The target is large ribosomal subunit protein uL23, which lies near the ribosome's peptide exit tunnel. Its site combines helices, strands and a C-terminal loop, with aromatic and aliphatic side chains bordered by charged ones.

Target sequence: MKNAHDIIIKPIITEDSMDRLADKKYTFQVAKDANKIEIAKAIEEIFDVKVAKVNTISVKGKEKRMGRYTGFRPDWKKAIVTLEGEKTIEFFDGMY

Starting design, a 63-residue minibinder: PSPGEMNARMVINTLWEQGKNTEESVRIMRRMIRLAKPGMSRAMINRKIAEIRRLIAKMEAEQ

Structure prediction before any mutation:
């Protein structure tokens, strides 16, 4: 059984992702090999919420310009998670 | 650290990777709090931000 934190890597925080928060859509970087079911379960486990929908986007992570020599960044996957109901993800609760 | 502190650290680290300074990060996280708890008073939001600033200082000392 995969660990939920092996699936959900970090939140993506950009102007676009912040705009989606008005629609209760949360954006995360997730494991490249994770499917929508695994992503939904991981979010529900980590944040104690119910997920209505997951959309995934595969992102080609290569970068050819690093000075004179090319380094390759790994591919990664973006997930846009829509929550069910009125609940929100609260990153800053329970900091004590 | 608590699960809540781990979640906050995750957000702070993400903003640091983007090159955000402390004030830019605080502004973004304040917006995140307002979106998550739209009924929270200004005083309560300011208290949460003070906690976040303490965490940022702690994380800077760990580097």
């Amino acid at each position: 059984m995969k660990n939920a934190h092996d699936i959900i890597i970090k939140p993506i925080i950009t102007e676009d992702s912040m705009d989606r928060l008005a629609d209760k859509k949360y954006t995360f970087q997730v494991a490249k090999d994770a499917n929508k079911i695994e992503i939904a379960k991981a979010i529900e486990e980590i944040f104690d919420v119910k997920v209505a929908k997951v959309n995934t986007i595969s992102v080609k992570g290569k970068e050819k310009r690093m000075g004179r020599y090319t380094g390759f960044r790994p591919d990664w996957k973006k997930a846009i998670v829509t929550l069910e109901g009125e609940k929100t993800i609260e990153f800053f609760d329970g900091m004590y | 650290p608590s699960p809540g502190e781990m979640n906050a650290r995750m957000v702070i680290n993400t903003l640091w990777e983007q090159g955000k300074n402390t004030e830019e990060s605080v502004r973004i996280m304040r917006r995140m709090i307002r979106l998550a708890k739209p009924g929270m008073s200004r005083a309560m939001i300011n208290r949460k931000i003070a906690e976040i600033r303490r965490l940022i200082a702690k994380m800077e000392a760990e580097q």

The binder's first two helices initially cover target Ile13, Met18 and Phe91, while its third meets target Phe92 and Met95. All structures and binding effects here are computed rather than measured. Each step modifies the incumbent, the best design so far, and is compared with it.

The first step is Met10Thr, and the computed verdict is inconsequential. In the binder's first helix, methionine touches target Lys10, Pro11 and Phe91, whereas the shorter threonine reaches only Pro11. Small contacts come and go elsewhere, and the starting design remains the incumbent.

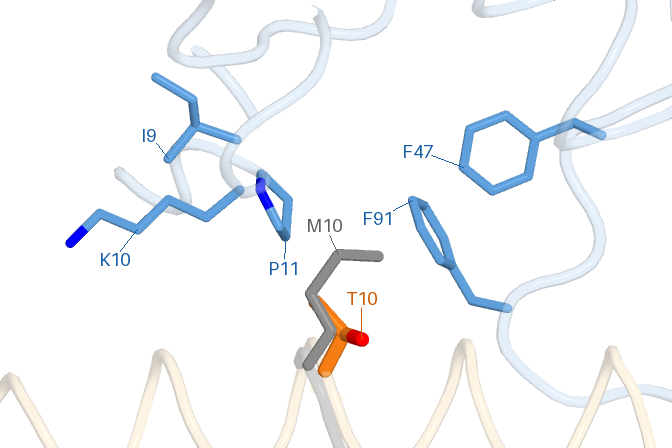
Met10Thr near target Lys10, Pro11 and Phe91, with the old side chain gray, the new one orange and target residues blue. Each close-up shows one of several predicted models, with close polar atoms joined by dashes; some don't hold up in repeat predictions, and the text doesn't count them.

Gln18Glu with Lys37Arg is likely neutral for binding. Glutamate lacks the amide hydrogen donor of glutamine, and the first helix loses its hydrogen bond to the target's Ile13 backbone. In the binder's loop, arginine trades a salt bridge with target Asp93 for one with target Glu90. Neither change is kept.

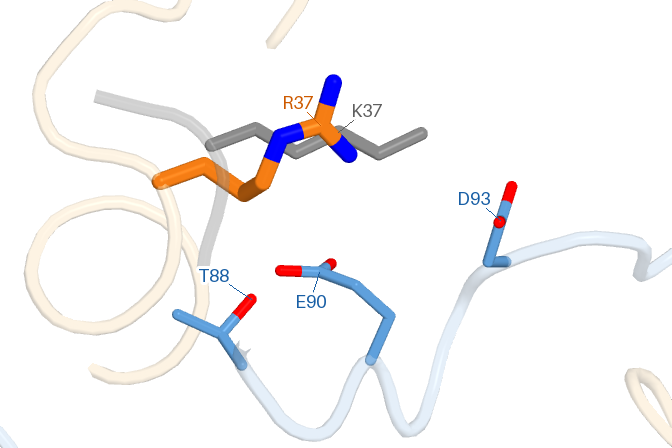
Lys37Arg near target Thr88, Glu90 and Asp93.

Thr14Phe likely makes the binder much looser. Threonine in the first helix rests against target Ile13, but with phenylalanine the complex cannot be modelled reliably, so there are no new contacts to read. A large ring may simply not fit here. Threonine stays.

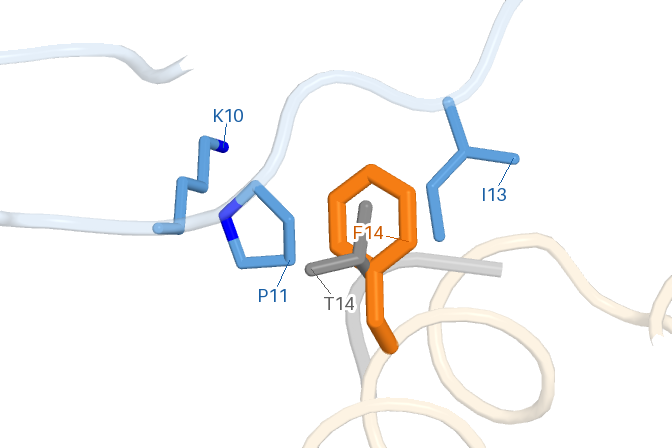
Thr14Phe near target Lys10, Pro11 and Ile13.

Introduced into the second helix, Arg31Lys is predicted to be a neutral change. Arginine forms salt bridges with target Glu15 and Asp19 and leans on target Met18, and lysine retains only the Met18 contact. The bridges apparently add little, perhaps because water competes for these charges. The incumbent stands.

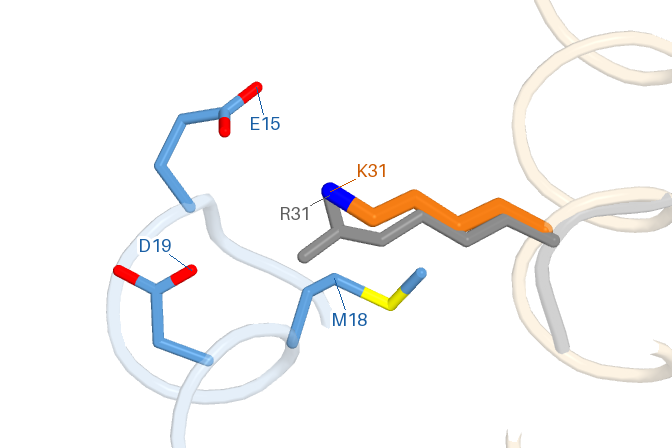
Arg31Lys near target Glu15, Met18 and Asp19.

With Leu35Trp, the modelled interaction is undisturbed. Both side chains lie against target Leu21 from the second helix, and neighboring binder Ala36 picks up a contact with target Glu90. There seems to be room for an indole but no reward for it, so leucine stays.

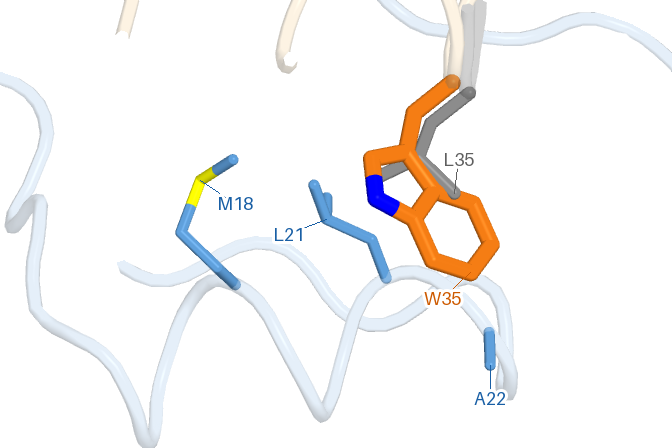
Leu35Trp near target Met18, Leu21 and Ala22.

Ser2Val with Lys37Leu is expected to leave binding as is. Near the binder's N-terminus, valine replaces a hydrogen bond to the target's Gly94 backbone with simple contact. Leucine gives up the salt bridge to target Asp93 and settles against target Thr88. A new hydrogen bond from binder Asn7 to the target's Glu90 backbone may compensate. The pair is not carried forward.

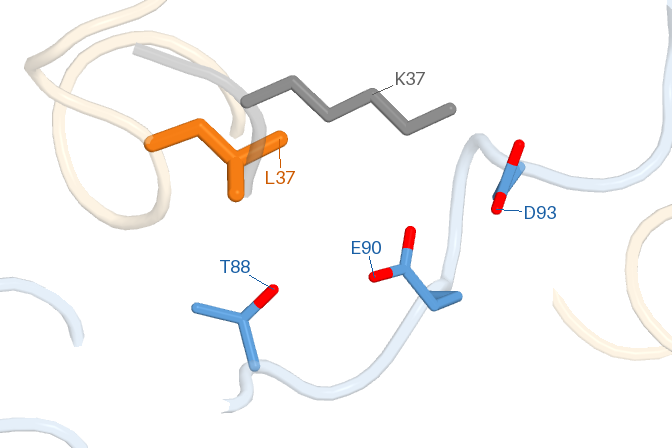
Lys37Leu near target Thr88, Glu90 and Asp93.

For Glu5Leu, the computed verdict is inconsequential. Glutamate, early in the first helix, only grazes target Gly94 and Met95, and leucine only grazes Gly94. A hydrophobic side chain seems to find little to bury here, and the incumbent holds.

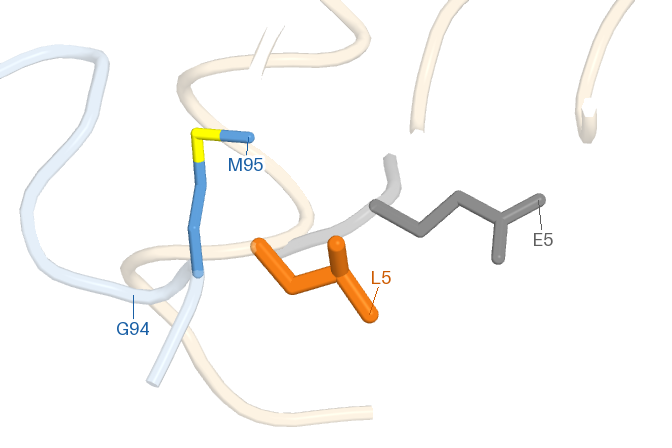
Glu5Leu near target Gly94 and Met95.

Glu5Lys is likely neutral for binding. Lysine loses even glutamate's faint contacts and finds no lasting partner on the target. Acidic, hydrophobic and basic residues all fare alike, suggesting a peripheral position in this pose. Glutamate stays.

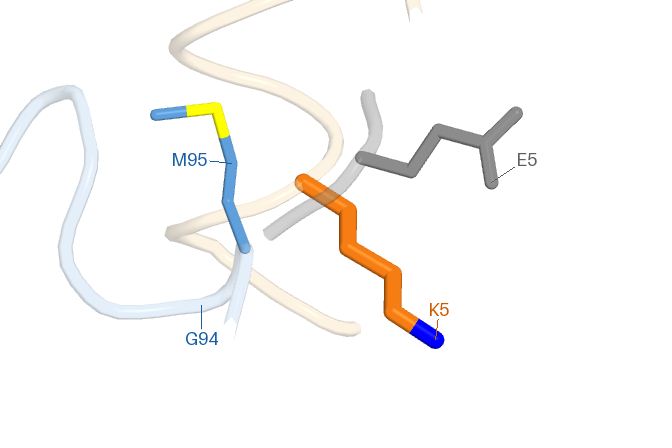
Glu5Lys near target Gly94 and Met95.

Ala36Gln likely makes the binder tighter. Alanine, at the end of the second helix, offers just a backbone hydrogen bond to target Thr88. Glutamine instead extends along target Leu21 and hydrogen-bonds to target Tyr26 and the Ile89 backbone. Its length and amide tip plausibly suit a spot where polar groups sit beside a hydrophobic surface. Binder Lys48 also gains a salt bridge with target Asp93. This design becomes the incumbent.

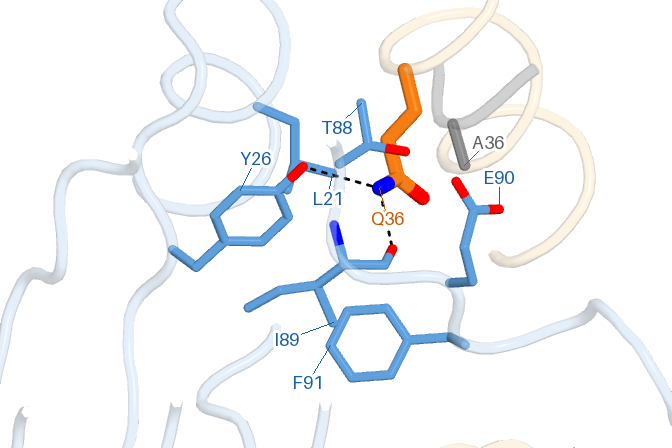
Ala36Gln near target Leu21, Tyr26, Thr88 and Ile89.

Introduced into the first helix, Ala8Ile is a predicted setback. Alanine sits close enough for a backbone-to-backbone hydrogen bond with target Phe91 and touches target Met95. Isoleucine loses both and meets target Phe92 instead, while the bond from binder Ser2 to target Gly94 also disappears. The branched side chain probably pushes the target's loop away. Alanine is retained.

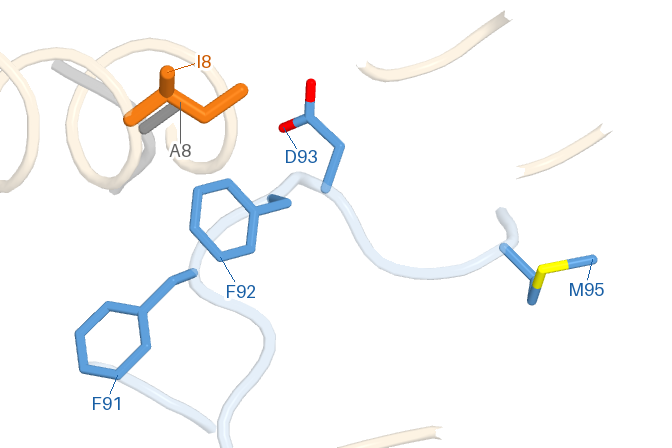
Ala8Ile near target Phe91, Phe92 and Met95.

With Met6Arg and Ile28Asp together, the modelled interaction is reinforced. In the first helix, methionine has no persistent partner, whereas arginine hydrogen-bonds to target His5. In the second, aspartate touches target Met18 as isoleucine does. Binder Met10 and Thr14 also gain contacts with target Phe91 and Pro11, respectively. Neither change is tested alone, so the credit cannot be divided, and both enter the incumbent.

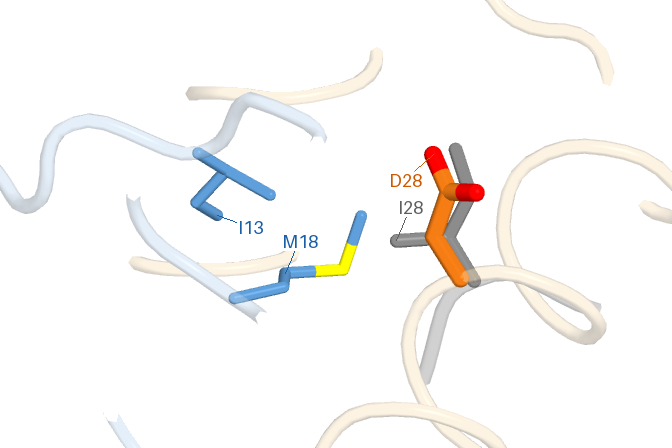
Ile28Asp near target Ile13 and Met18.

Glu51Pro is expected to leave binding as is. Both residues contact target Met95 from the third helix, but nearby binder Lys48 loses its hydrogen bond and side-chain contact with target Phe92. Proline may distort the helix locally, though at no evident cost. It is not adopted.

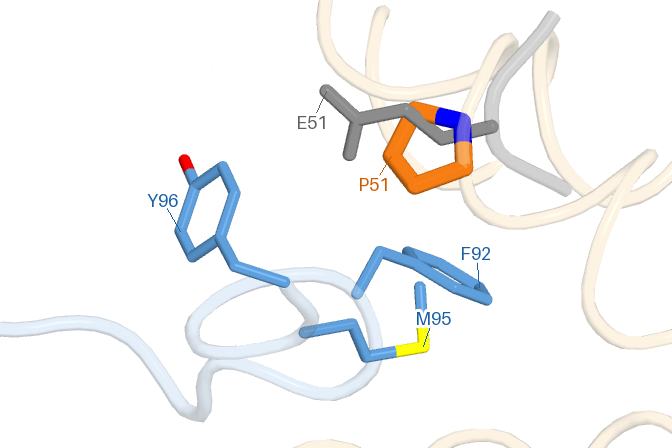
Glu51Pro near target Phe92, Met95 and Tyr96.

For Met10Leu, the computed verdict is detrimental. Methionine now spans target Lys10, Pro11, Phe47 and Phe91, while leucine reaches only Pro11, and binder Val11 loses target Phe92. Methionine's flexible reach may matter, yet threonine, also confined to Pro11, is tolerated in the starting design. The incumbent has changed since then, and the contacts alone do not settle the difference. Methionine stays.

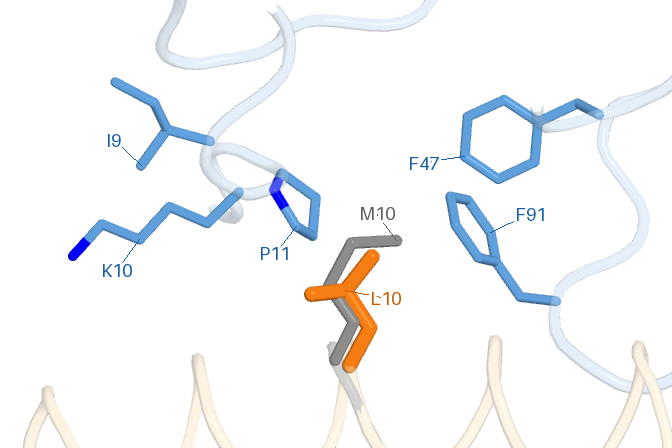
Met10Leu near target Lys10, Pro11, Phe47 and Phe91.

Asn7Tyr is likely beneficial for binding. From the first helix, asparagine touches target Phe47 and Phe91, and tyrosine keeps both while adding target Tyr26, Phe28 and Ile89. The ring appears to fill a largely aromatic pocket that a small amide cannot. The target's loop also shifts partners: hydrogen bonds from binder Ser2 and Ala8 give way to bonds between the backbone of binder Gly4 and target Phe92 and Asp93. Binder Pro3 now meets target Phe47. Tyrosine joins the incumbent.

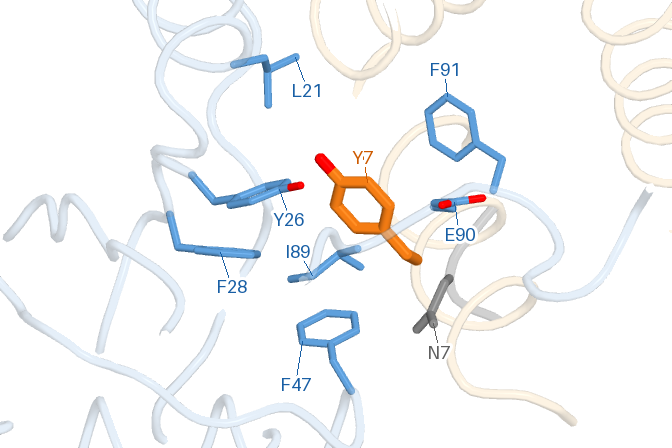
Asn7Tyr near target Tyr26, Phe28, Phe47, Ile89 and Phe91.

Lys48His likely makes the binder neither tighter nor looser. From the third helix, lysine now forms a salt bridge with target Glu90 and hydrogen-bonds to the target's backbone at Phe91 and Phe92. Histidine exchanges all this for contact with target Met95. That polar network seems dispensable, but nothing is gained and lysine stays.

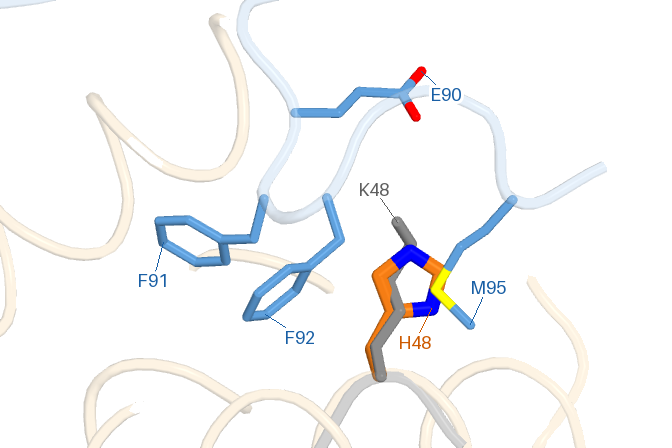
Lys48His near target Glu90, Phe91, Phe92 and Met95.

Introduced together into the first helix, Pro3Asn and Val11Gly are a large predicted setback. Asparagine keeps proline's contact with target Phe47. Valine nestles among target Pro11, Ile13 and Phe91, whereas glycine only skims the first two. Binder Gly4, Arg6 and Tyr7 also lose contacts with target Asp93, Ile46 and Tyr26, respectively. Glycine could leave a cavity and destabilize the helix, though the pairing prevents assigning it the loss. Both changes are dropped.

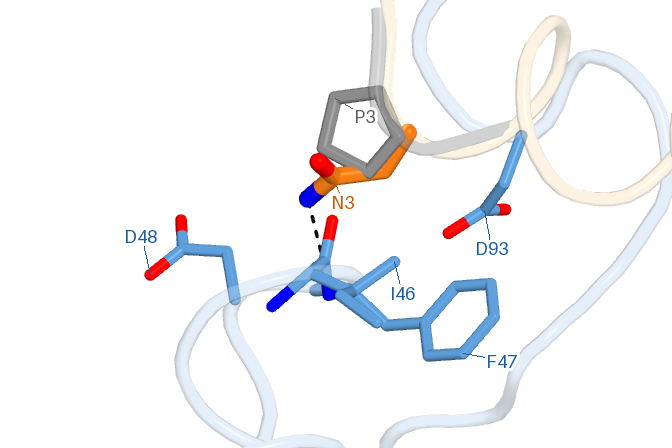
Pro3Asn near target Ile46, Phe47 and Asp93.

The best design overall carries Met6Arg, Asn7Tyr, Ile28Asp and Ala36Gln. It is predicted to bind far better than the starting design, and its interface is modelled with confidence.

Final design: PSPGERYARMVINTLWEQGKNTEESVRDMRRMIRLQKPGMSRAMINRKIAEIRRLIAKMEAEQ

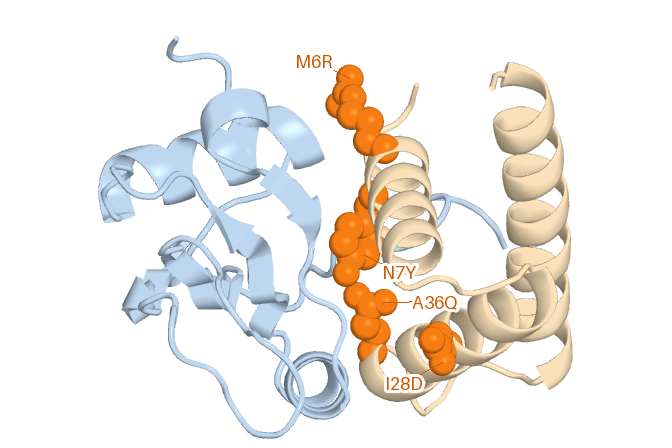
The final complex, with the target pale blue, the binder pale orange and side chains that differ from the start as orange spheres.

The predictions favor a binder that covers the target's hydrophobic surface while meeting the polar groups within it. The clearest gains come from tyrosine at binder position 7, among target Tyr26, Phe28, Phe47, Ile89 and Phe91, and glutamine at binder position 36, hydrogen-bonded to target Tyr26 and the Ile89 backbone. Binder Arg6 and Asp28 are favored as a pair, with the arginine ultimately bonding to the target's Ile46 backbone. Around these, the models favor small alanine at binder position 8, flexible methionine at 10 and compact threonine at 14, with Pro3 and Val11 preserved. In the final model, binder Met29, Met32, Ile33 and Ile52 complete the cover over target Phe91.

The changes to avoid, on these predictions, are added bulk at binder positions 8 and 14, leucine at 10, and asparagine at 3 combined with glycine at 11. The substitutions tried at binder positions 5, 31, 35, 37, 48 and 51 make little computed difference, even where salt bridges are lost, so close fit in the hydrophobic center appears to matter more than charge pairing around it.